# Editing a Nanobody Against YaaA

The target is the peroxide stress protein YaaA from Terrisporobacter.

Target sequence: MKITYFIDIDFKVHIDGKLKTIVTWSKMTRGQMIKYIIKNRIDNPEELKNFSFNGYKFDHTLSLDKKYVFIKQD

Starting nanobody, numbered sequentially along the chain: QVQLQESGGGLVQAGDSLRLSCTTSGSTSSIATMGWFRQAPGEEREFGASIIWDEILRYADSVKGRFTISRDNAKNTVYLQMNSLKAEDTAVYYCAASLRFSLRLPESAKYWGQGTQVTVSS

Folding the sequences together gives this model.
């Protein structure tokens, strides 16, 4: 098993009943998350679960300790 | 349960470059930040650089512009590229890891490597 030392972040959206990644939306939302960390001086990664932007919100069902999944409502 | 192993230290002349490597191994963990500290003879361990993902890079003022931190996810390795080395950069360099996004003080580190000696002669 490979060791990962960074929490992985996914931004997903439901389109036509399927869970998909839209690259431009994911890049924009990731940039906003980076600004959120810097501006608010976020120290504990658990606080990222409170991040939301443009309908993306943390999803407890799909997320794991090393992988945070944010879902945008259709 | 996480082990950090530094390599790449050595003896060089002022103006030279060196690249340090820190390879991560061991049990699974949720490391948020990797970084480098250094300790000169008779001094306390001081912050050098840190990296969160590939996007949030931080440097001590004394190394800003000369040192670059980076990572290679495929190799679980973090690098410190040290350019324009000065005698004052002589120190033992330590790789460090934190479960938090902050890694500015030694007490913030959860895991430490054994250190690698960098000696810069004038």

All structures and binding changes described here are computed by a model, not measured.

## CDR3 and the hydrophobic patch

The first mutant carries the binder edits I56→L and F101→V, and its predicted affinity falls sharply. In the parent, here the starting design, I56 in CDR2 rests on target I34. F101 in CDR3 lies against target I37, I42, D43, P45 and L48, with a main-chain hydrogen bond to D43. The model cannot place the mutant reliably, perhaps because valine is too short to cover this largely hydrophobic patch.

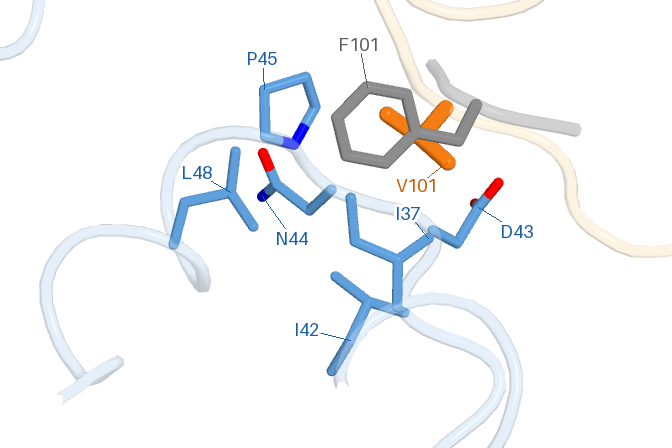
F101→V, laid onto the parent's pose, near target I37, I42 and L48, with the old side chain gray, the new orange and the target blue. Each close-up shows one of several predicted models, with close polar atoms joined by dashes; only those that persist from model to model count as bonds in the text.

With I56→M and F101→K, the nanobody is expected to be a much weaker binder. No dependable pose emerges. Methionine keeps position 56 nonpolar, but lysine would bring a charge among the target's hydrocarbon side chains.

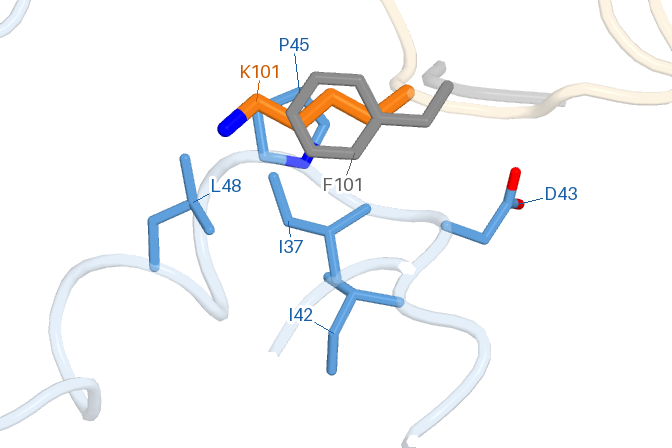
F101→K, laid onto the parent's pose, with target I37, I42 and L48.

S27→P with F101→T is computed to be strongly unfavorable. Binder S27, in CDR1, has no lasting target contact to lose. The mutant's placement is uncertain, and small, polar threonine is a plausible cause, although proline could also distort CDR1.

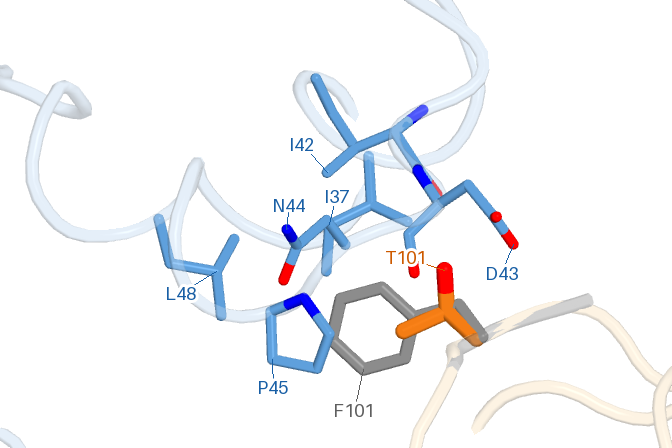
F101→T, laid onto the parent's pose, beside target I42, P45 and L48.

Predicted binding is greatly reduced by G26→S and F101→Y, again without a reliable pose. Binder G26 makes no consistent contact in this parent. Tyrosine retains the ring at 101, so the patch may have no room or partner for its hydroxyl.

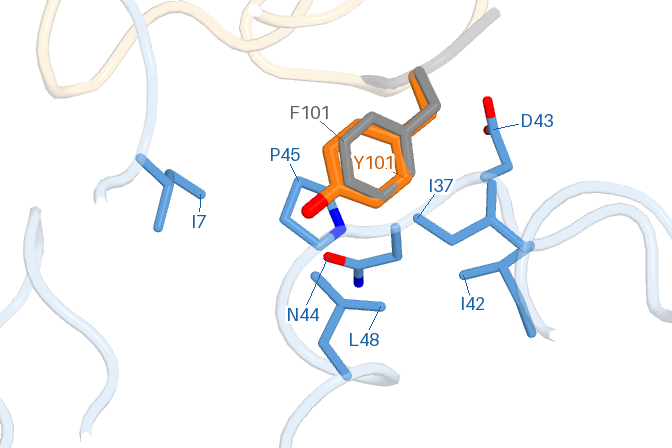
F101→Y, laid onto the parent's pose, with target I7, I37 and L48.

The mutant bearing W53→L and F101→R is far less likely to bind, by the model. The parent's W53, in CDR2, contacts target F6, I9, I34 and I37 and hydrogen-bonds to the backbone of I7. Leucine cannot donate that side-chain bond, and arginine puts a charge at 101. Either could explain why no clear pose is found.

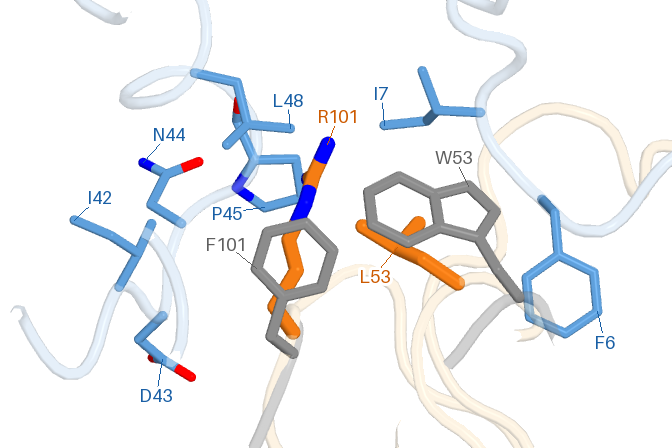
W53→L and F101→R, laid onto the parent's pose, near target F6, I7 and I42.

When T28→E accompanies F101→W, predicted affinity drops steeply. Binder T28 has no regular partner in the starting complex, and the mutant has no trustworthy pose. Tryptophan may be too bulky for the space phenylalanine occupies.

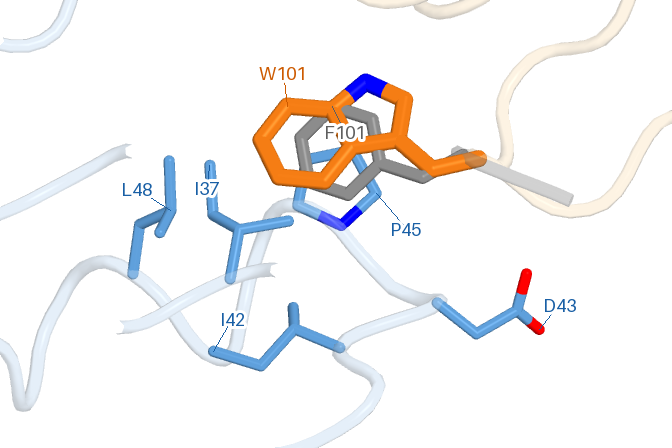
F101→W with target I37, I42, P45 and L48.

A32→D and F101→E give what is expected to be a far weaker binder. The parent's A32 only grazes target F6 and P45. Both edits bring negative charge toward nonpolar surface, and E101 would also lie near target D43, which may be why the model settles on no pose. The starting design remains the parent.

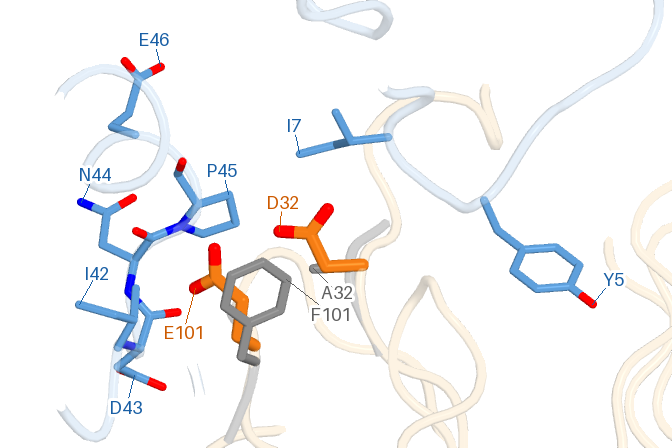
A32→D and F101→E, laid onto the parent's pose, near target Y5, D43 and P45.

Predicted binding is improved by S102→K and E107→G, both in CDR3. Lysine keeps serine's backbone hydrogen bond to target D43 and adds side-chain contact with R41 and D43. Its length and positive charge plausibly suit the acidic D43. Binder position 107 stays clear of the target, though an indirect contribution is possible. Both edits pass into the new parent.

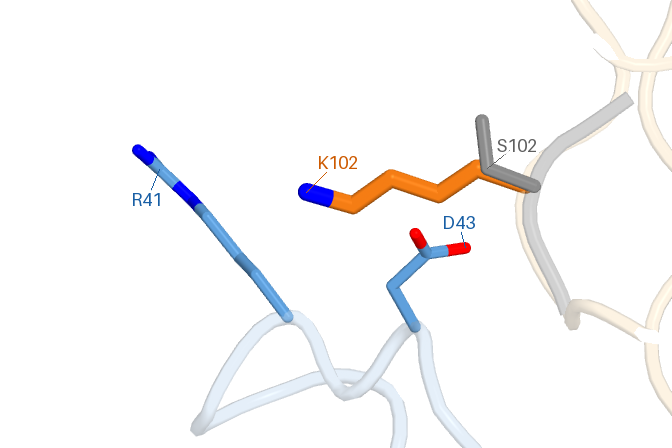
S102→K beside target R41 and D43.

## CDR1 and its neighboring loops

The pair T28→S and S29→F is computed to be favorable. In this parent, T28 leans on target Y5 and S29 on target K66. Afterward, S28 contacts and hydrogen-bonds to K66, while F29 only brushes T4, Y5, F6 and K66. Binder G26 gains a backbone hydrogen bond to target Y5, and binder S30 contacts target I7 and bonds to the backbone of D65. The benefit seems to come from a reseated loop more than from the new ring. This mutant becomes the parent.

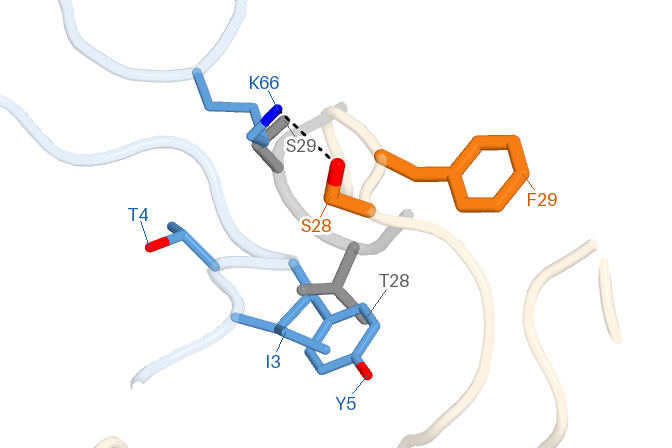
T28→S and S29→F, with the old binder laid onto the new pose, near target T4, Y5 and K66.

F101→Q with K102→R makes binding much less likely, by the model, which finds no secure placement. Arginine preserves the charge beside target D43, so suspicion falls mainly on polar glutamine replacing the ring against target I37, I42 and L48.

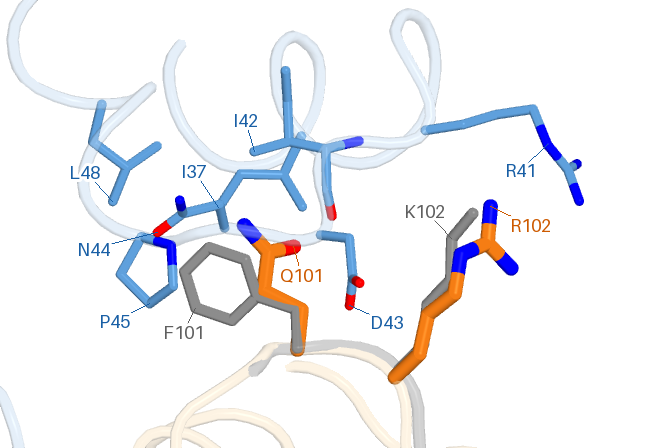
F101→Q and K102→R, laid onto the parent's pose, with target R41, I42 and D43.

Predicted affinity falls markedly with G26→I and F29→L. Binder position 26 trades its backbone bond to target Y5 for a glancing touch, and L29 stays peripheral. Despite some new contacts, binder W53 loses its bond to target I7, and binder E55 its salt bridge with target R30. A side chain at 26 may push the loop out of position.

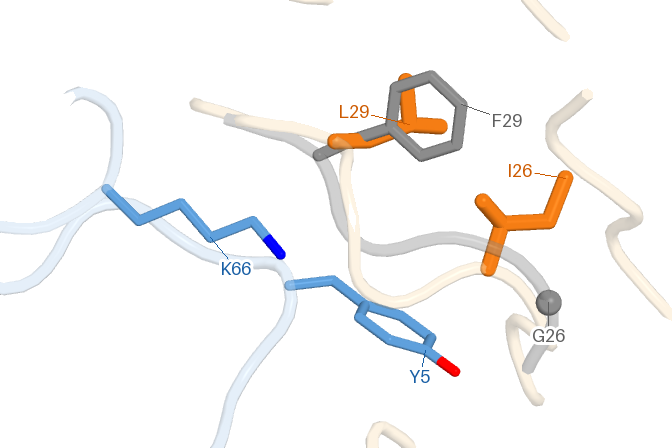
G26→I and F29→L beside target Y5 and K66.

G26→Y together with M34→W is computed to be highly unfavorable. Binder W34 reaches target Y5 as well as F6, methionine's partner. However, position 26 again loses its bond to Y5, and binder I31 loses contact with target F6 and its main-chain bond to I7. The added bulk appears to disrupt backbone pairing.

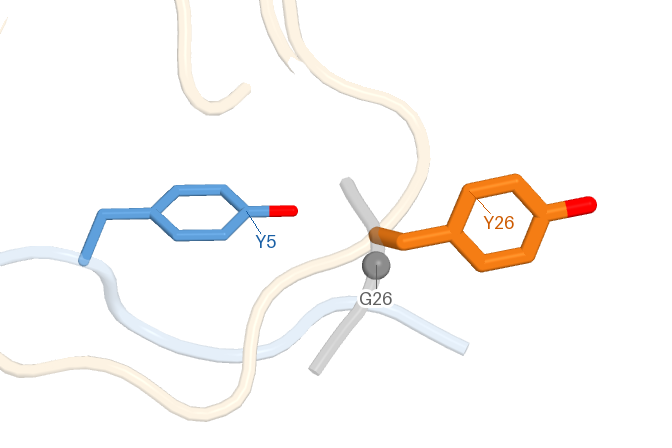
G26→Y next to target Y5.

The combination of G26→I and S27→D is expected to be a weaker binder. Binder I26 merely skims target I3, without the bond to Y5, and D27 gives up serine's faint contact with Y5. Binder W53 also loses its bond to target I7. This too suggests that glycine's small size or flexibility matters at 26.

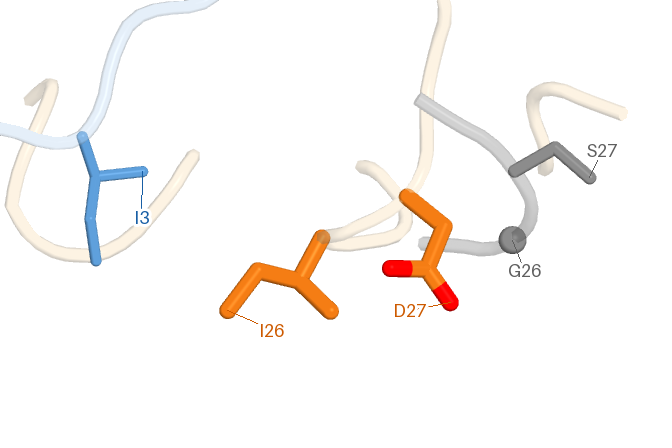
G26→I and S27→D, with the old binder laid onto the new pose, near target I3.

## CDR2 and the target helix

With F29→Y and W53→R, predicted binding is severely reduced. Binder Y29 keeps phenylalanine's light contacts. R53 still touches target I9 but loses tryptophan's bond to I7 and its contacts with I34, I37 and L48. It also brings positive charge close to target R30, whose salt bridge with binder E55 disappears. Lost burial and repulsion are the likely causes.

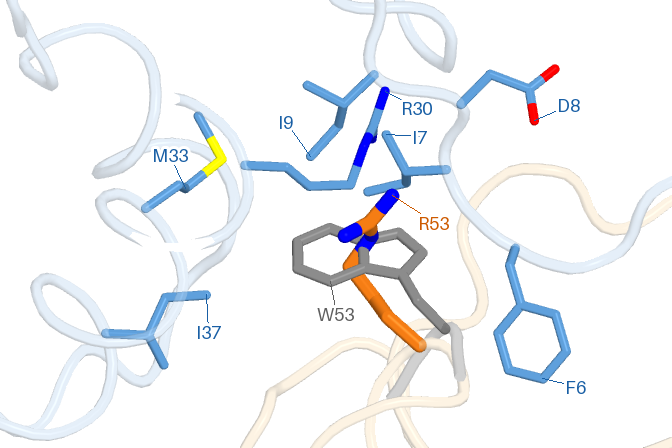
W53→R with target I9, R30 and I37.

For S30→I and W53→V, the model considers binding far less likely. Binder I30 contacts target I7, D65 and K66 but lacks serine's hydrogen bond to D65. Binder V53 hardly reaches target I7 and I9, leaving the helix residues I34 and I37. New bonds from framework N76 to the target backbone apparently cannot compensate.

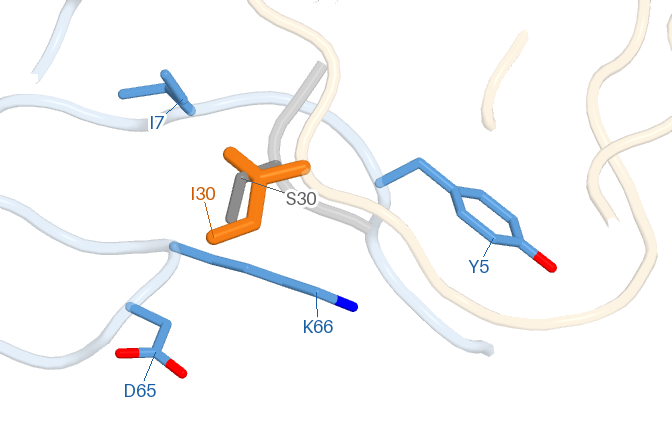
S30→I among target I7, D65 and K66.

## CDR3 around target D43

Predicted affinity falls with F29→Q and F101→L. Binder Q29 remains marginal. L101 preserves the backbone bonding to target D43 and contacts I37 and I42, but no longer reaches P45 or L48. Binder W53 also loses its hold on target I7 and I34. Unlike the other replacements at 101, leucine retains a defined pose, suggesting that it partly matches phenylalanine's size and nonpolar character.

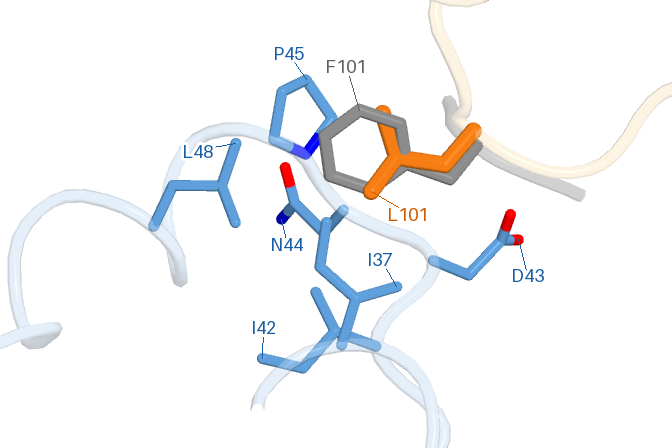
F101→L with target I37, I42, P45 and L48.

G26→Y and R100→S are expected to yield a much weaker binder, and the pose is unresolved. The parent's R100 lies against target D43 and N44 and forms a salt bridge with D43, which serine cannot do. Because Y26 also appears in an earlier unfavorable mutant, the cost of losing arginine cannot be separated out.

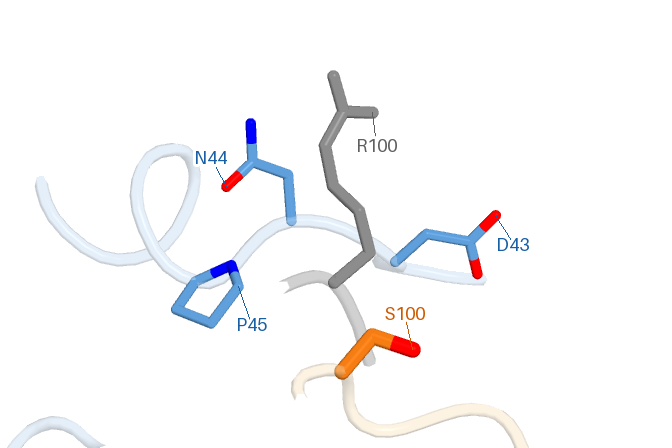
R100→S beside target D43, N44 and P45.

## Around target Y5 and F6

The edits F29→S and M34→V make binding more likely, by the model. Restoring serine at binder position 29 exchanges the ring's loose contacts for a main-chain hydrogen bond with target T4. Binder V34 touches target F6 less than methionine does, while framework T24 gains contact with it. Some contacts go, including binder S30's bond to target D65, but the smaller side chains may let CDR1 settle better. Both edits are carried forward.

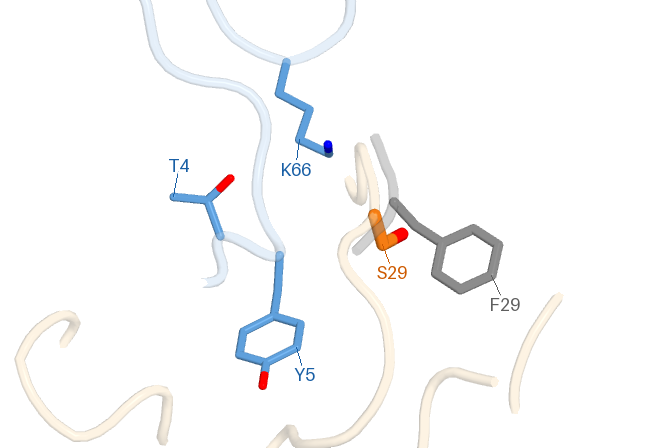
F29→S near target T4, Y5 and K66.

V34→I with I56→M reduces predicted binding. Binder M56 contacts target I34, I37 and I38, just as isoleucine does, so its contacts do not explain the decline. At binder position 34, isoleucine presses more fully on target F6, while framework T24 and N76 lose contact with that ring. The larger side chain may be displacing them. The parent is retained.

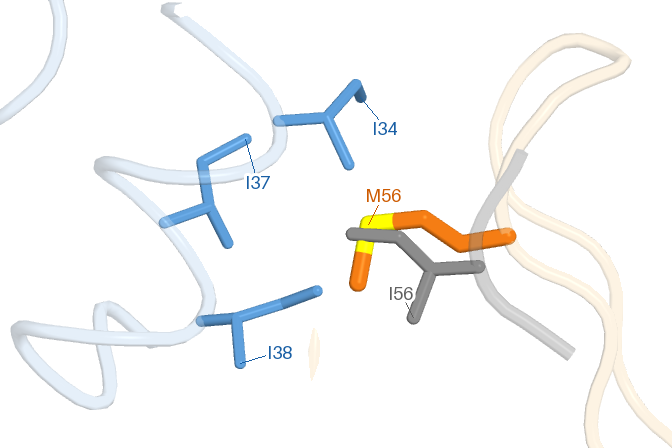
I56→M against target I34, I37 and I38.

## What the target favors

The best design carries T28→S, M34→V, S102→K and E107→G. It is expected to be a much stronger binder than the starting nanobody, and its interface is modelled with confidence.

Its sequence: QVQLQESGGGLVQAGDSLRLSCTTSGSSSSIATVGWFRQAPGEEREFGASIIWDEILRYADSVKGRFTISRDNAKNTVYLQMNSLKAEDTAVYYCAASLRFKLRLPGSAKYWGQGTQVTVSS

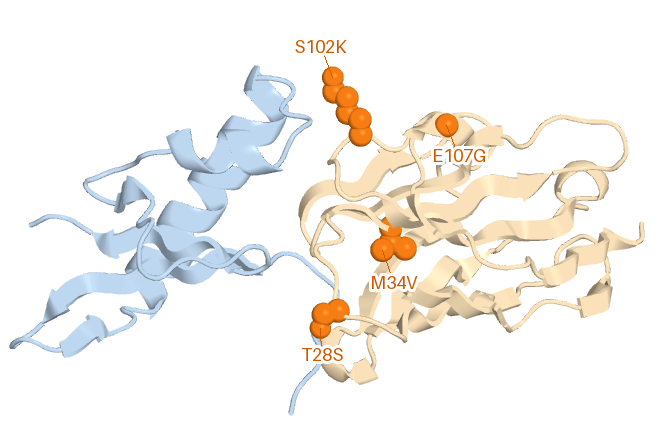
The final complex, with the target pale blue, the binder pale orange and side chains that differ from the start as orange spheres.

Since every mutant pairs two edits, individual preferences are inferences. The predictions favor two aromatic anchors on the binder: F101 against target I37, I42, P45 and L48, and W53 against target I9, I34 and I37, hydrogen-bonded to I7. Binder I56 extends this nonpolar cover to target I38. Around it, charges are complementary, with binder R100 and K102 beside target D43 and binder E55 paired with target R30.

Along target T4 to I7, the predictions favor main-chain hydrogen bonds from binder G26, S29 and I31, with serines at 28 and 30 beside target K66 and a compact valine at 34. They disfavor any tested replacement of G26, W53 or F101, bulk at binder position 34, charge in the hydrophobic patch, and a positive side chain near target R30.